The surface this binder covers, on a bacterial DUF433 domain-containing protein, is made of loops and short stretches of helix. It offers a cluster of acidic side chains, a hydrophobic patch and an exposed arginine. The binder is a miniprotein of 73 residues that meets it with two helices and the loop between them.

Target sequence: MALNLQADSASATQRLSQIVEKDPAKLGGEPVFRGTRVPVKSLFDHLGAGDSVDTFMDDFPGVTREQIQAVLEAAGQHLLEEVQNR

Starting binder: SSDEVEKELNKRLLKAYKRFKRLKKEYGNSPLFPSEEDRNAIINEIVEGHKQKVKAIRLLVIEEAKKKAAAAQ

Folding the sequences together gives this model.
Amino acid sequence: MALNLQADSASATQRLSQIVEKDPAKLGGEPVFRGTRVPVKSLFDHLGAGDSVDTFMDDFPGVTREQIQAVLEAAGQHLLEEVQNR
Amino acid sequence: SSDEVEKELNKRLLKAYKRFKRLKKEYGNSPLFPSEEDRNAIINEIVEGHKQKVKAIRLLVIEEAKKKAAAAQ
């Protein structure tokens, strides 16, 4: 996890580019965890269905805890910024 | 006992297998994977996850049995 969050949206975006990839040749450009073909959307679908992060990692061993944590942090920060700008 | 260990192992392996089958069906039919290459890749990931989960279950059950035997001395 990054130690400096002063530019939260920019920092989260920079970390996501290192963790997530978007390639037109893979899943038609659907964002996936870098180095895999596991959609980032799948993480949220599984968590929303009540699966733990540990269960998700067991199902998709190519995805690391660091990647998952980075995505969750970025999504949470984006939501908070959206609410604060209302 | 050996019989209790085998029963516990089979219980956990059955649960893992049921989840594996559900995941294969769900992802094999998902519109997020429009090409055969993409579908094969995600199915292979799910298969690999199942293989690793089975291996982990066997090791965990054996280790738990060893701890119970040691604690009973």

All structures and binding effects described here come from computation, and none has been measured in a laboratory.

In the starting model, the binder's first helix sets Arg19 against the target's Asp51 and Asp59, while its Tyr27 hydrogen-bonds to the target's Ser42 and His46. The binder's loop lays Phe33 on the target's Leu27 and Pro39. Its second helix reaches the target's Arg37 with Glu37 and Asp38, Phe60 with Ile42 and Ile46, and Asp59 with Lys53. Each mutant is made from the working design, the best so far, and compared with it.

The first mutant changes arginine 39 to lysine and lysine 53 to arginine, both in the binder's second helix. Predicted binding is much weaker. Arg39 has no steady contact with the target, whereas Lys53 rests against the target's Asp58 and forms a salt bridge with Asp59. Both edits preserve charge, yet the calculation cannot place the mutant reliably, and neither edit can be singled out.

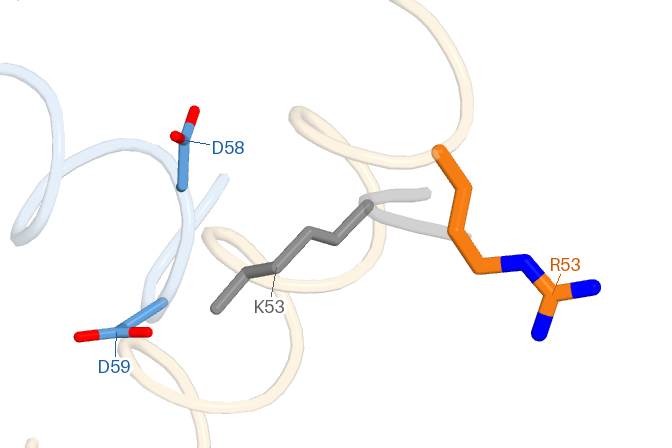
Lysine 53 to arginine, overlaid on the earlier pose near Asp58 and Asp59, with the old side chain gray, the new one orange and the target's residues blue. Throughout, dashed lines are the polar contacts of just the one model drawn; the text counts only contacts that most of the models share.

Changing isoleucine 42 to phenylalanine, in the same helix, is strongly disfavored by the calculation. The isoleucine sits against the target's Val38 and Phe60, and with phenylalanine no dependable binding arrangement emerges. The ring is just as suited to oily surroundings, but may be too bulky for this spot.

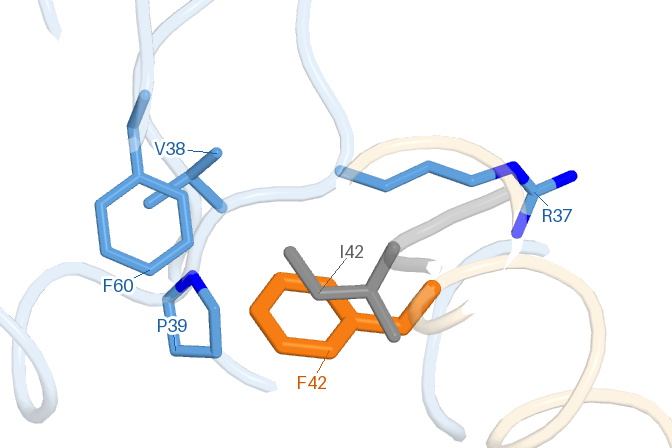
Isoleucine 42 to phenylalanine, with the target's Arg37, Val38, Pro39 and Phe60.

Next comes lysine 53 to arginine alone, and predicted affinity falls sharply. The model again leaves the binder's position uncertain, so this edit is enough to upset the starting design without the one at position 39. Arginine could in principle pair with the target's Asp59 as lysine does, and the contacts offer no explanation.

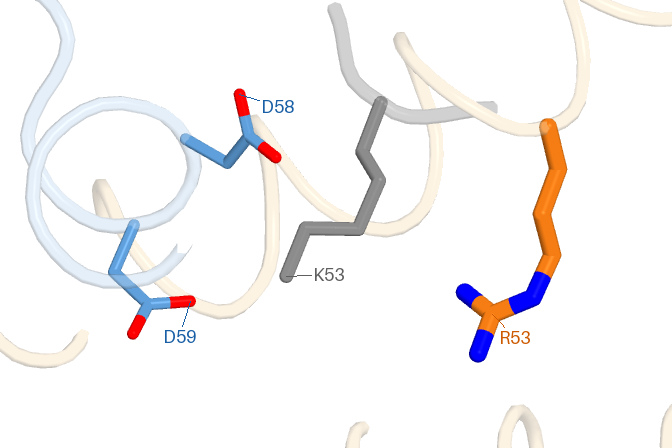
Lysine 53 to arginine, superimposed on the earlier pose beside the target's Asp58 and Asp59.

In the binder's loop, leucine 32 to phenylalanine together with phenylalanine 33 to aspartate is predicted to be very harmful. Leu32 originally leans on the target's Lys41, and Phe33 covers its Leu27 and Pro39. The mutant has no trustworthy docked structure. Putting a charge against that hydrophobic surface is a plausible cause, though the two edits cannot be separated here.

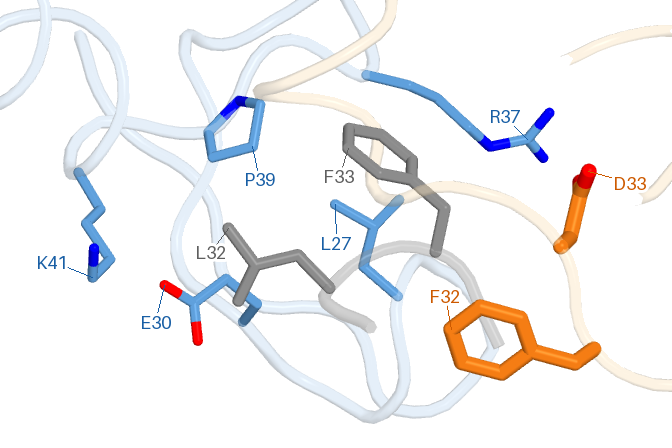
Leucine 32 to phenylalanine and phenylalanine 33 to aspartate, laid onto the earlier pose with the target's Leu27, Pro39 and Lys41.

With arginine 19 to leucine, in the first helix, predicted binding is far weaker. The arginine forms salt bridges with the target's Asp51 and Asp59 and lies against Thr55. Leucine has no charge to offer either aspartate, which probably explains why the model cannot settle on a placement.

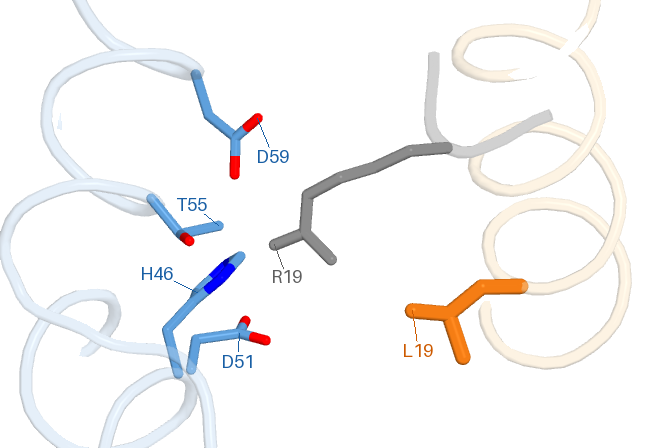
Arginine 19 to leucine, overlaid on the earlier pose near the target's Asp51, Thr55 and Asp59.

Tyrosine 17 to glutamate, also in the first helix, is favored by the calculation. Neither side chain makes steady contact with the target, so the interface does not account for the gain. Glutamate suits helices and might stabilize this lysine- and arginine-rich one, but that is conjecture. The working design now carries Glu17.

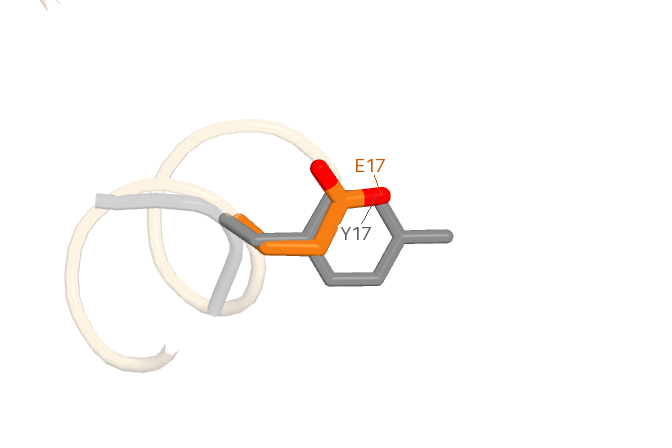
Tyrosine 17 to glutamate, with no target residue near enough to draw.

When aspartate 38 changes to glutamate in the second helix, predicted affinity falls steeply. The aspartate both hydrogen-bonds to the backbone of the target's Leu27 and forms a salt bridge with its Arg37. Glutamate keeps the hydrogen bond and the packing on Leu27 but loses the bridge. Elsewhere, the binder's Glu45 gains a hydrogen bond to the backbone of the target's Arg37, while its Leu32 loses touch with the target's Glu30 and Pro39. One extra carbon seems enough to shift the fit.

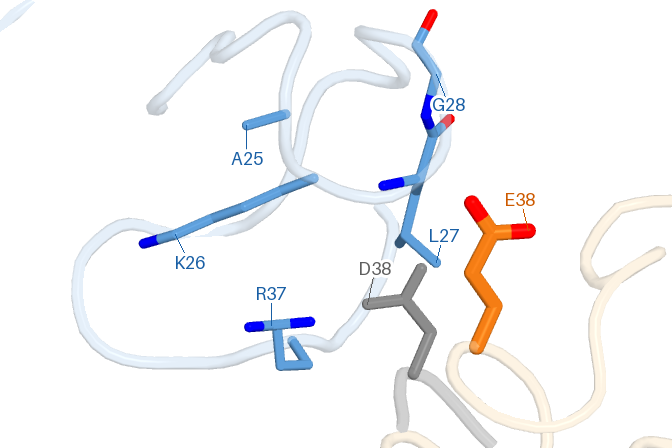
Aspartate 38 to glutamate, with the target's Lys26, Leu27 and Arg37.

Back in the loop, leucine 32 to tyrosine is predicted to be harmful. In the working design, the leucine rests on the target's Glu30 and Pro39. Tyrosine keeps both contacts, adds a hydrogen bond to Glu30 and reaches Lys41. A richer set of contacts evidently need not mean a better design, and these do not explain the decline.

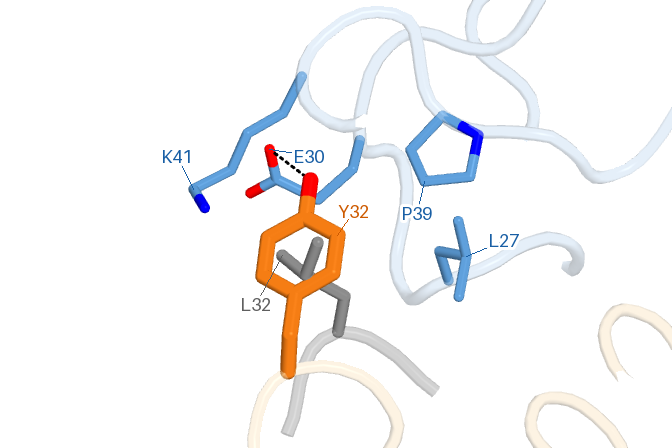
Leucine 32 to tyrosine, beside the target's Glu30, Pro39 and Lys41.

At the neighboring position, phenylalanine 33 to leucine is heavily disfavored by the calculation. With the ring gone from the target's Leu27 and Pro39, the model is unsure where the binder belongs. Leucine is hydrophobic too, so the site probably needs the size or flat face of the ring as well.

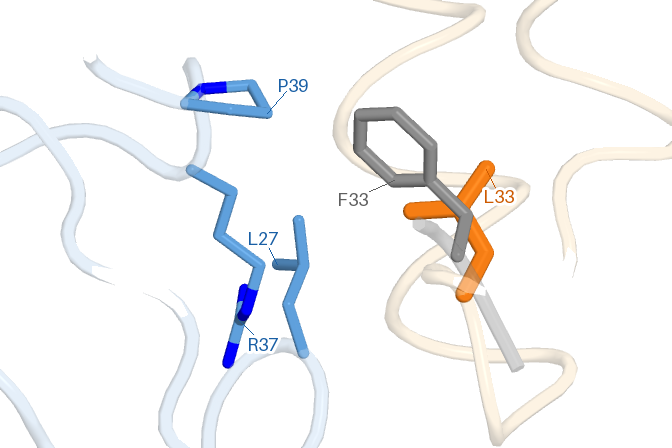
Phenylalanine 33 to leucine, with the target's Leu27, Arg37 and Pro39.

Arginine 19 to histidine makes predicted binding much weaker. The histidine still touches the target's Asp59 and hydrogen-bonds to it, but the salt bridges to Asp51 and Asp59 are both gone. Shorter and mostly neutral, it appears unable to replace a long cation that serves two aspartates at once.

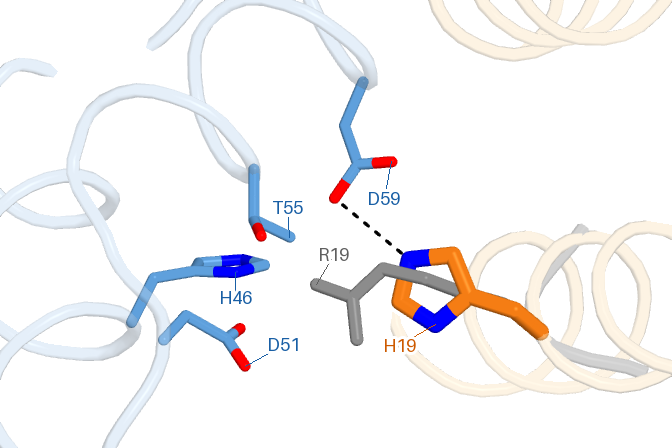
Arginine 19 to histidine, among the target's His46, Asp51, Thr55 and Asp59.

Lysine 53 to histidine is also predicted to be very harmful. Contact with the target's Asp58 survives, while the salt bridge to Asp59 does not. As at position 19, the likely cost is the loss of a positive charge facing the acidic cluster.

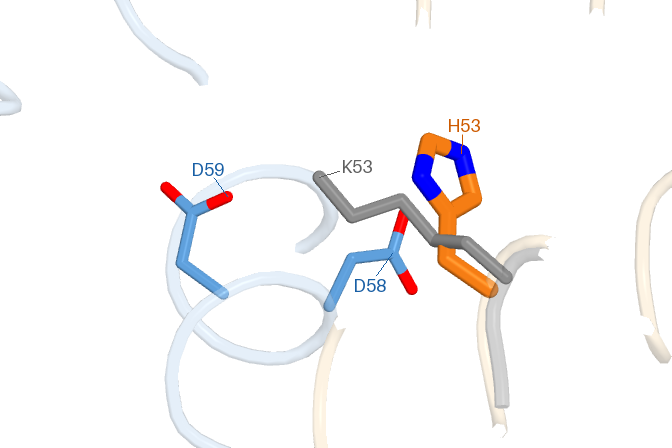
Lysine 53 to histidine, next to the target's Asp58 and Asp59.

Lysine 53 to arginine is now made in the design that contains Glu17, and predicted affinity rises. Like lysine, the arginine lies against the target's Asp58 and forms a salt bridge with Asp59. Its broad charged tip may pair better with the carboxylate, but that cannot be the whole story, because the same edit was strongly disfavored in the starting design. The backgrounds differ only at position 17, and the contacts do not show why that matters. Arg53 joins the working design.

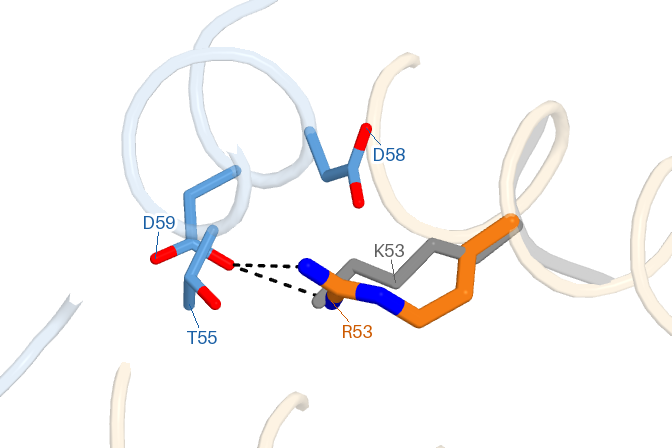
Lysine 53 to arginine, with the target's Thr55, Asp58 and Asp59.

The next mutant combines proline 34 to serine, in the loop, with arginine 39 to lysine, and is predicted to be helpful. The proline touches the target's Leu27, whereas the serine has no steady partner, and position 39 has none before or after. The binder's Leu32 also loses its contact with the target's Pro39. Serine might let the loop relax, but the contacts do not explain the gain, and neither edit can claim it alone. Both are carried forward.

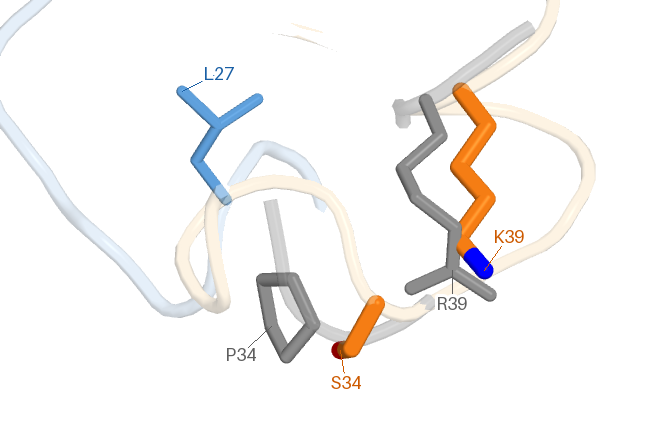
Proline 34 to serine and arginine 39 to lysine, with the target's Leu27.

For leucine 23 to glutamate, in the first helix, paired with phenylalanine 33 to serine, predicted binding is far weaker. No convincing complex is found. Leu23 lies against the target's Asp59, where a glutamate could be repelled, and serine is too small and polar to cover the target's Leu27 and Pro39 as Phe33 does. Either edit, or both, could be responsible.

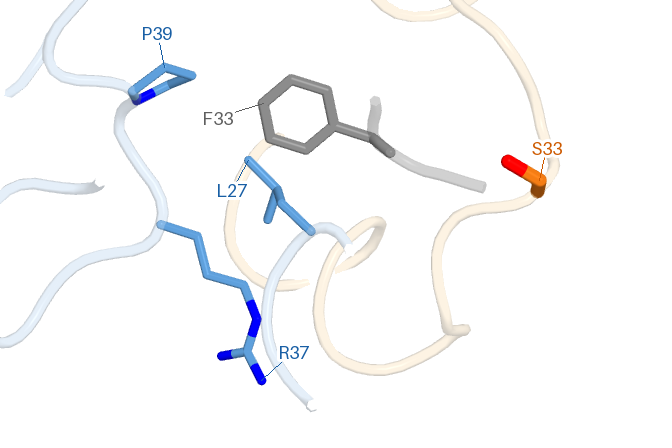
Phenylalanine 33 to serine, superimposed on the earlier pose near the target's Leu27, Arg37 and Pro39.

Phenylalanine 33 to glutamate, on its own, sends predicted affinity down sharply. The glutamate finds no steady partner in place of the target's Leu27 and Pro39. The disturbance spreads: the binder's Leu32 leaves the target's Glu30, and its Ile42 moves off Val38 and Phe60 onto the target's Arg37. This suggests that the ring helps hold neighboring parts of the interface in register.

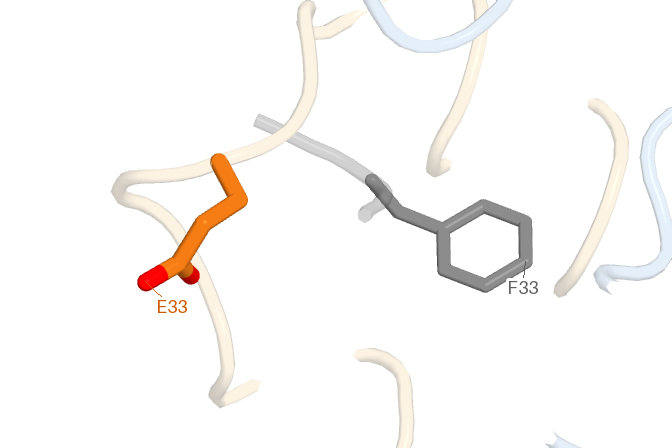
Phenylalanine 33 to glutamate, with the old binder laid onto the new pose and no target residue close enough to draw.

Asparagine 44 to aspartate, in the second helix, is predicted to be harmless, though no real improvement. Neither residue engages the target steadily, which may be why the added charge is tolerated. The working design keeps its asparagine.

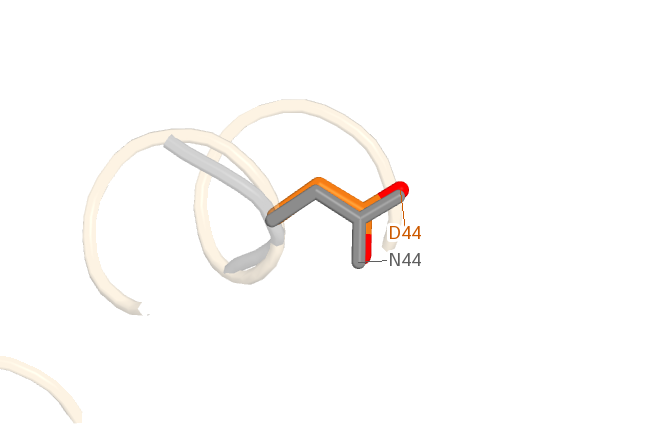
Asparagine 44 to aspartate, with no target residue within drawing range.

Lysine 21 to glutamine, in the first helix, leaves predicted binding about the same. This position has no lasting target contact with either side chain, so its charge appears dispensable. The edit is not adopted.

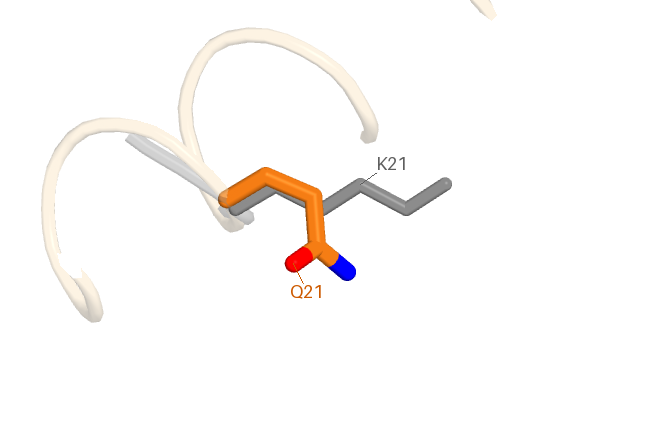
Lysine 21 to glutamine, with no target residue nearby to show.

Arginine 19 to glutamate is strongly disfavored by the calculation. In place of two salt bridges, a negative charge now sits close to the target's Asp51 and Asp59, where repulsion is expected. Leucine, histidine and glutamate all point to a need for positive charge at this position.

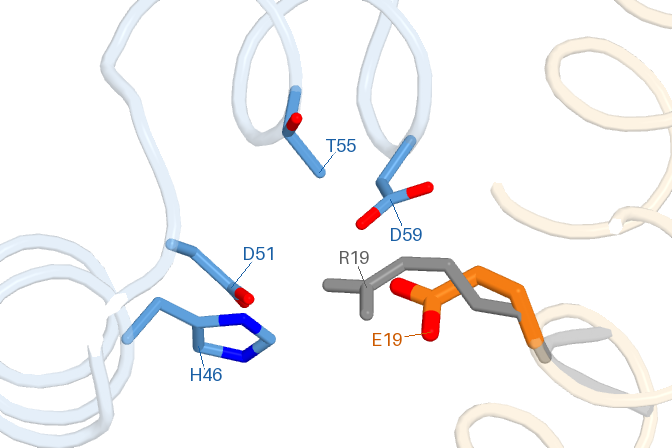
Arginine 19 to glutamate, facing the target's Asp51, Thr55 and Asp59.

With lysine 21 to glutamine and arginine 22 to alanine together, predicted affinity barely moves. Neither position holds a steady target contact before or after. Two positive charges can apparently leave the helix that carries Arg19, suggesting that where a charge sits matters more than the total. The working design stays as it is.

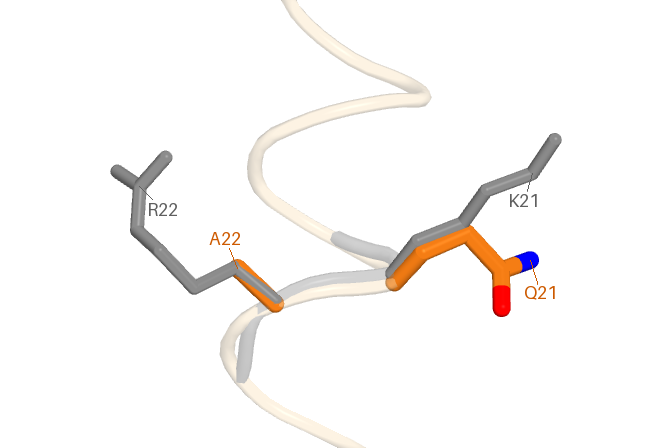
Lysine 21 to glutamine and arginine 22 to alanine, with no target residue close enough to appear.

The best design overall carries tyrosine 17 to glutamate, proline 34 to serine, arginine 39 to lysine and lysine 53 to arginine. Its predicted binding is much stronger than that of the starting design, and its interface is modelled with confidence.

Final binder: SSDEVEKELNKRLLKAEKRFKRLKKEYGNSPLFSSEEDKNAIINEIVEGHKQRVKAIRLLVIEEAKKKAAAAQ

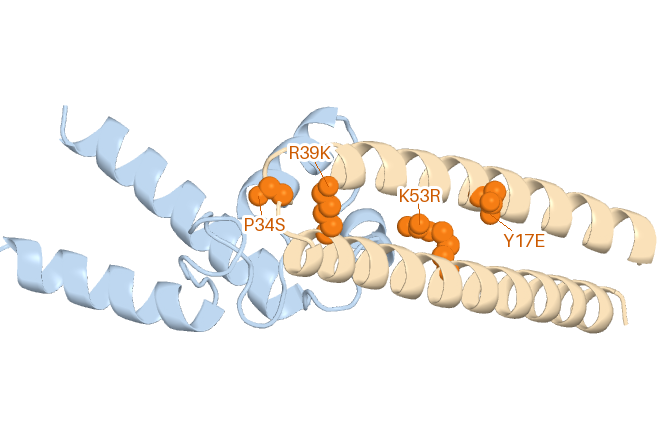
The final complex, with the target pale blue, the binder pale orange and the side chains that differ from the start as orange spheres.

Against this target, the predictions favor long, positively charged side chains facing the acidic cluster: arginine at binder position 19 for Asp51 and Asp59, and at position 53 for Asp59, although arginine beats lysine there only once Glu17 is present. On the hydrophobic patch, they favor phenylalanine at 33 over the target's Leu27 and Pro39, and isoleucine at 42 against its Val38 and Phe60, with leucine preferred to tyrosine at 32. At 38 they favor the short aspartate, which reaches both the target's Arg37 and the backbone of its Leu27.

The final model also has the binder's Tyr27 hydrogen-bonded to the target's Ser42 and His46, its Glu37 paired with the target's Arg37, and its Glu45, Ile46, Glu48 and Gln52 along the target's Phe60 and Pro61, though none of these was varied. Binder positions 21, 22 and 44 tolerate the edits tried, and the gain at 17 makes positions outside the interface worth exploring. What the predictions advise against is removing or reversing the positive charges that face the aspartates, replacing the ring at 33 with something smaller or polar, and enlarging the side chains at 32, 38 and 42.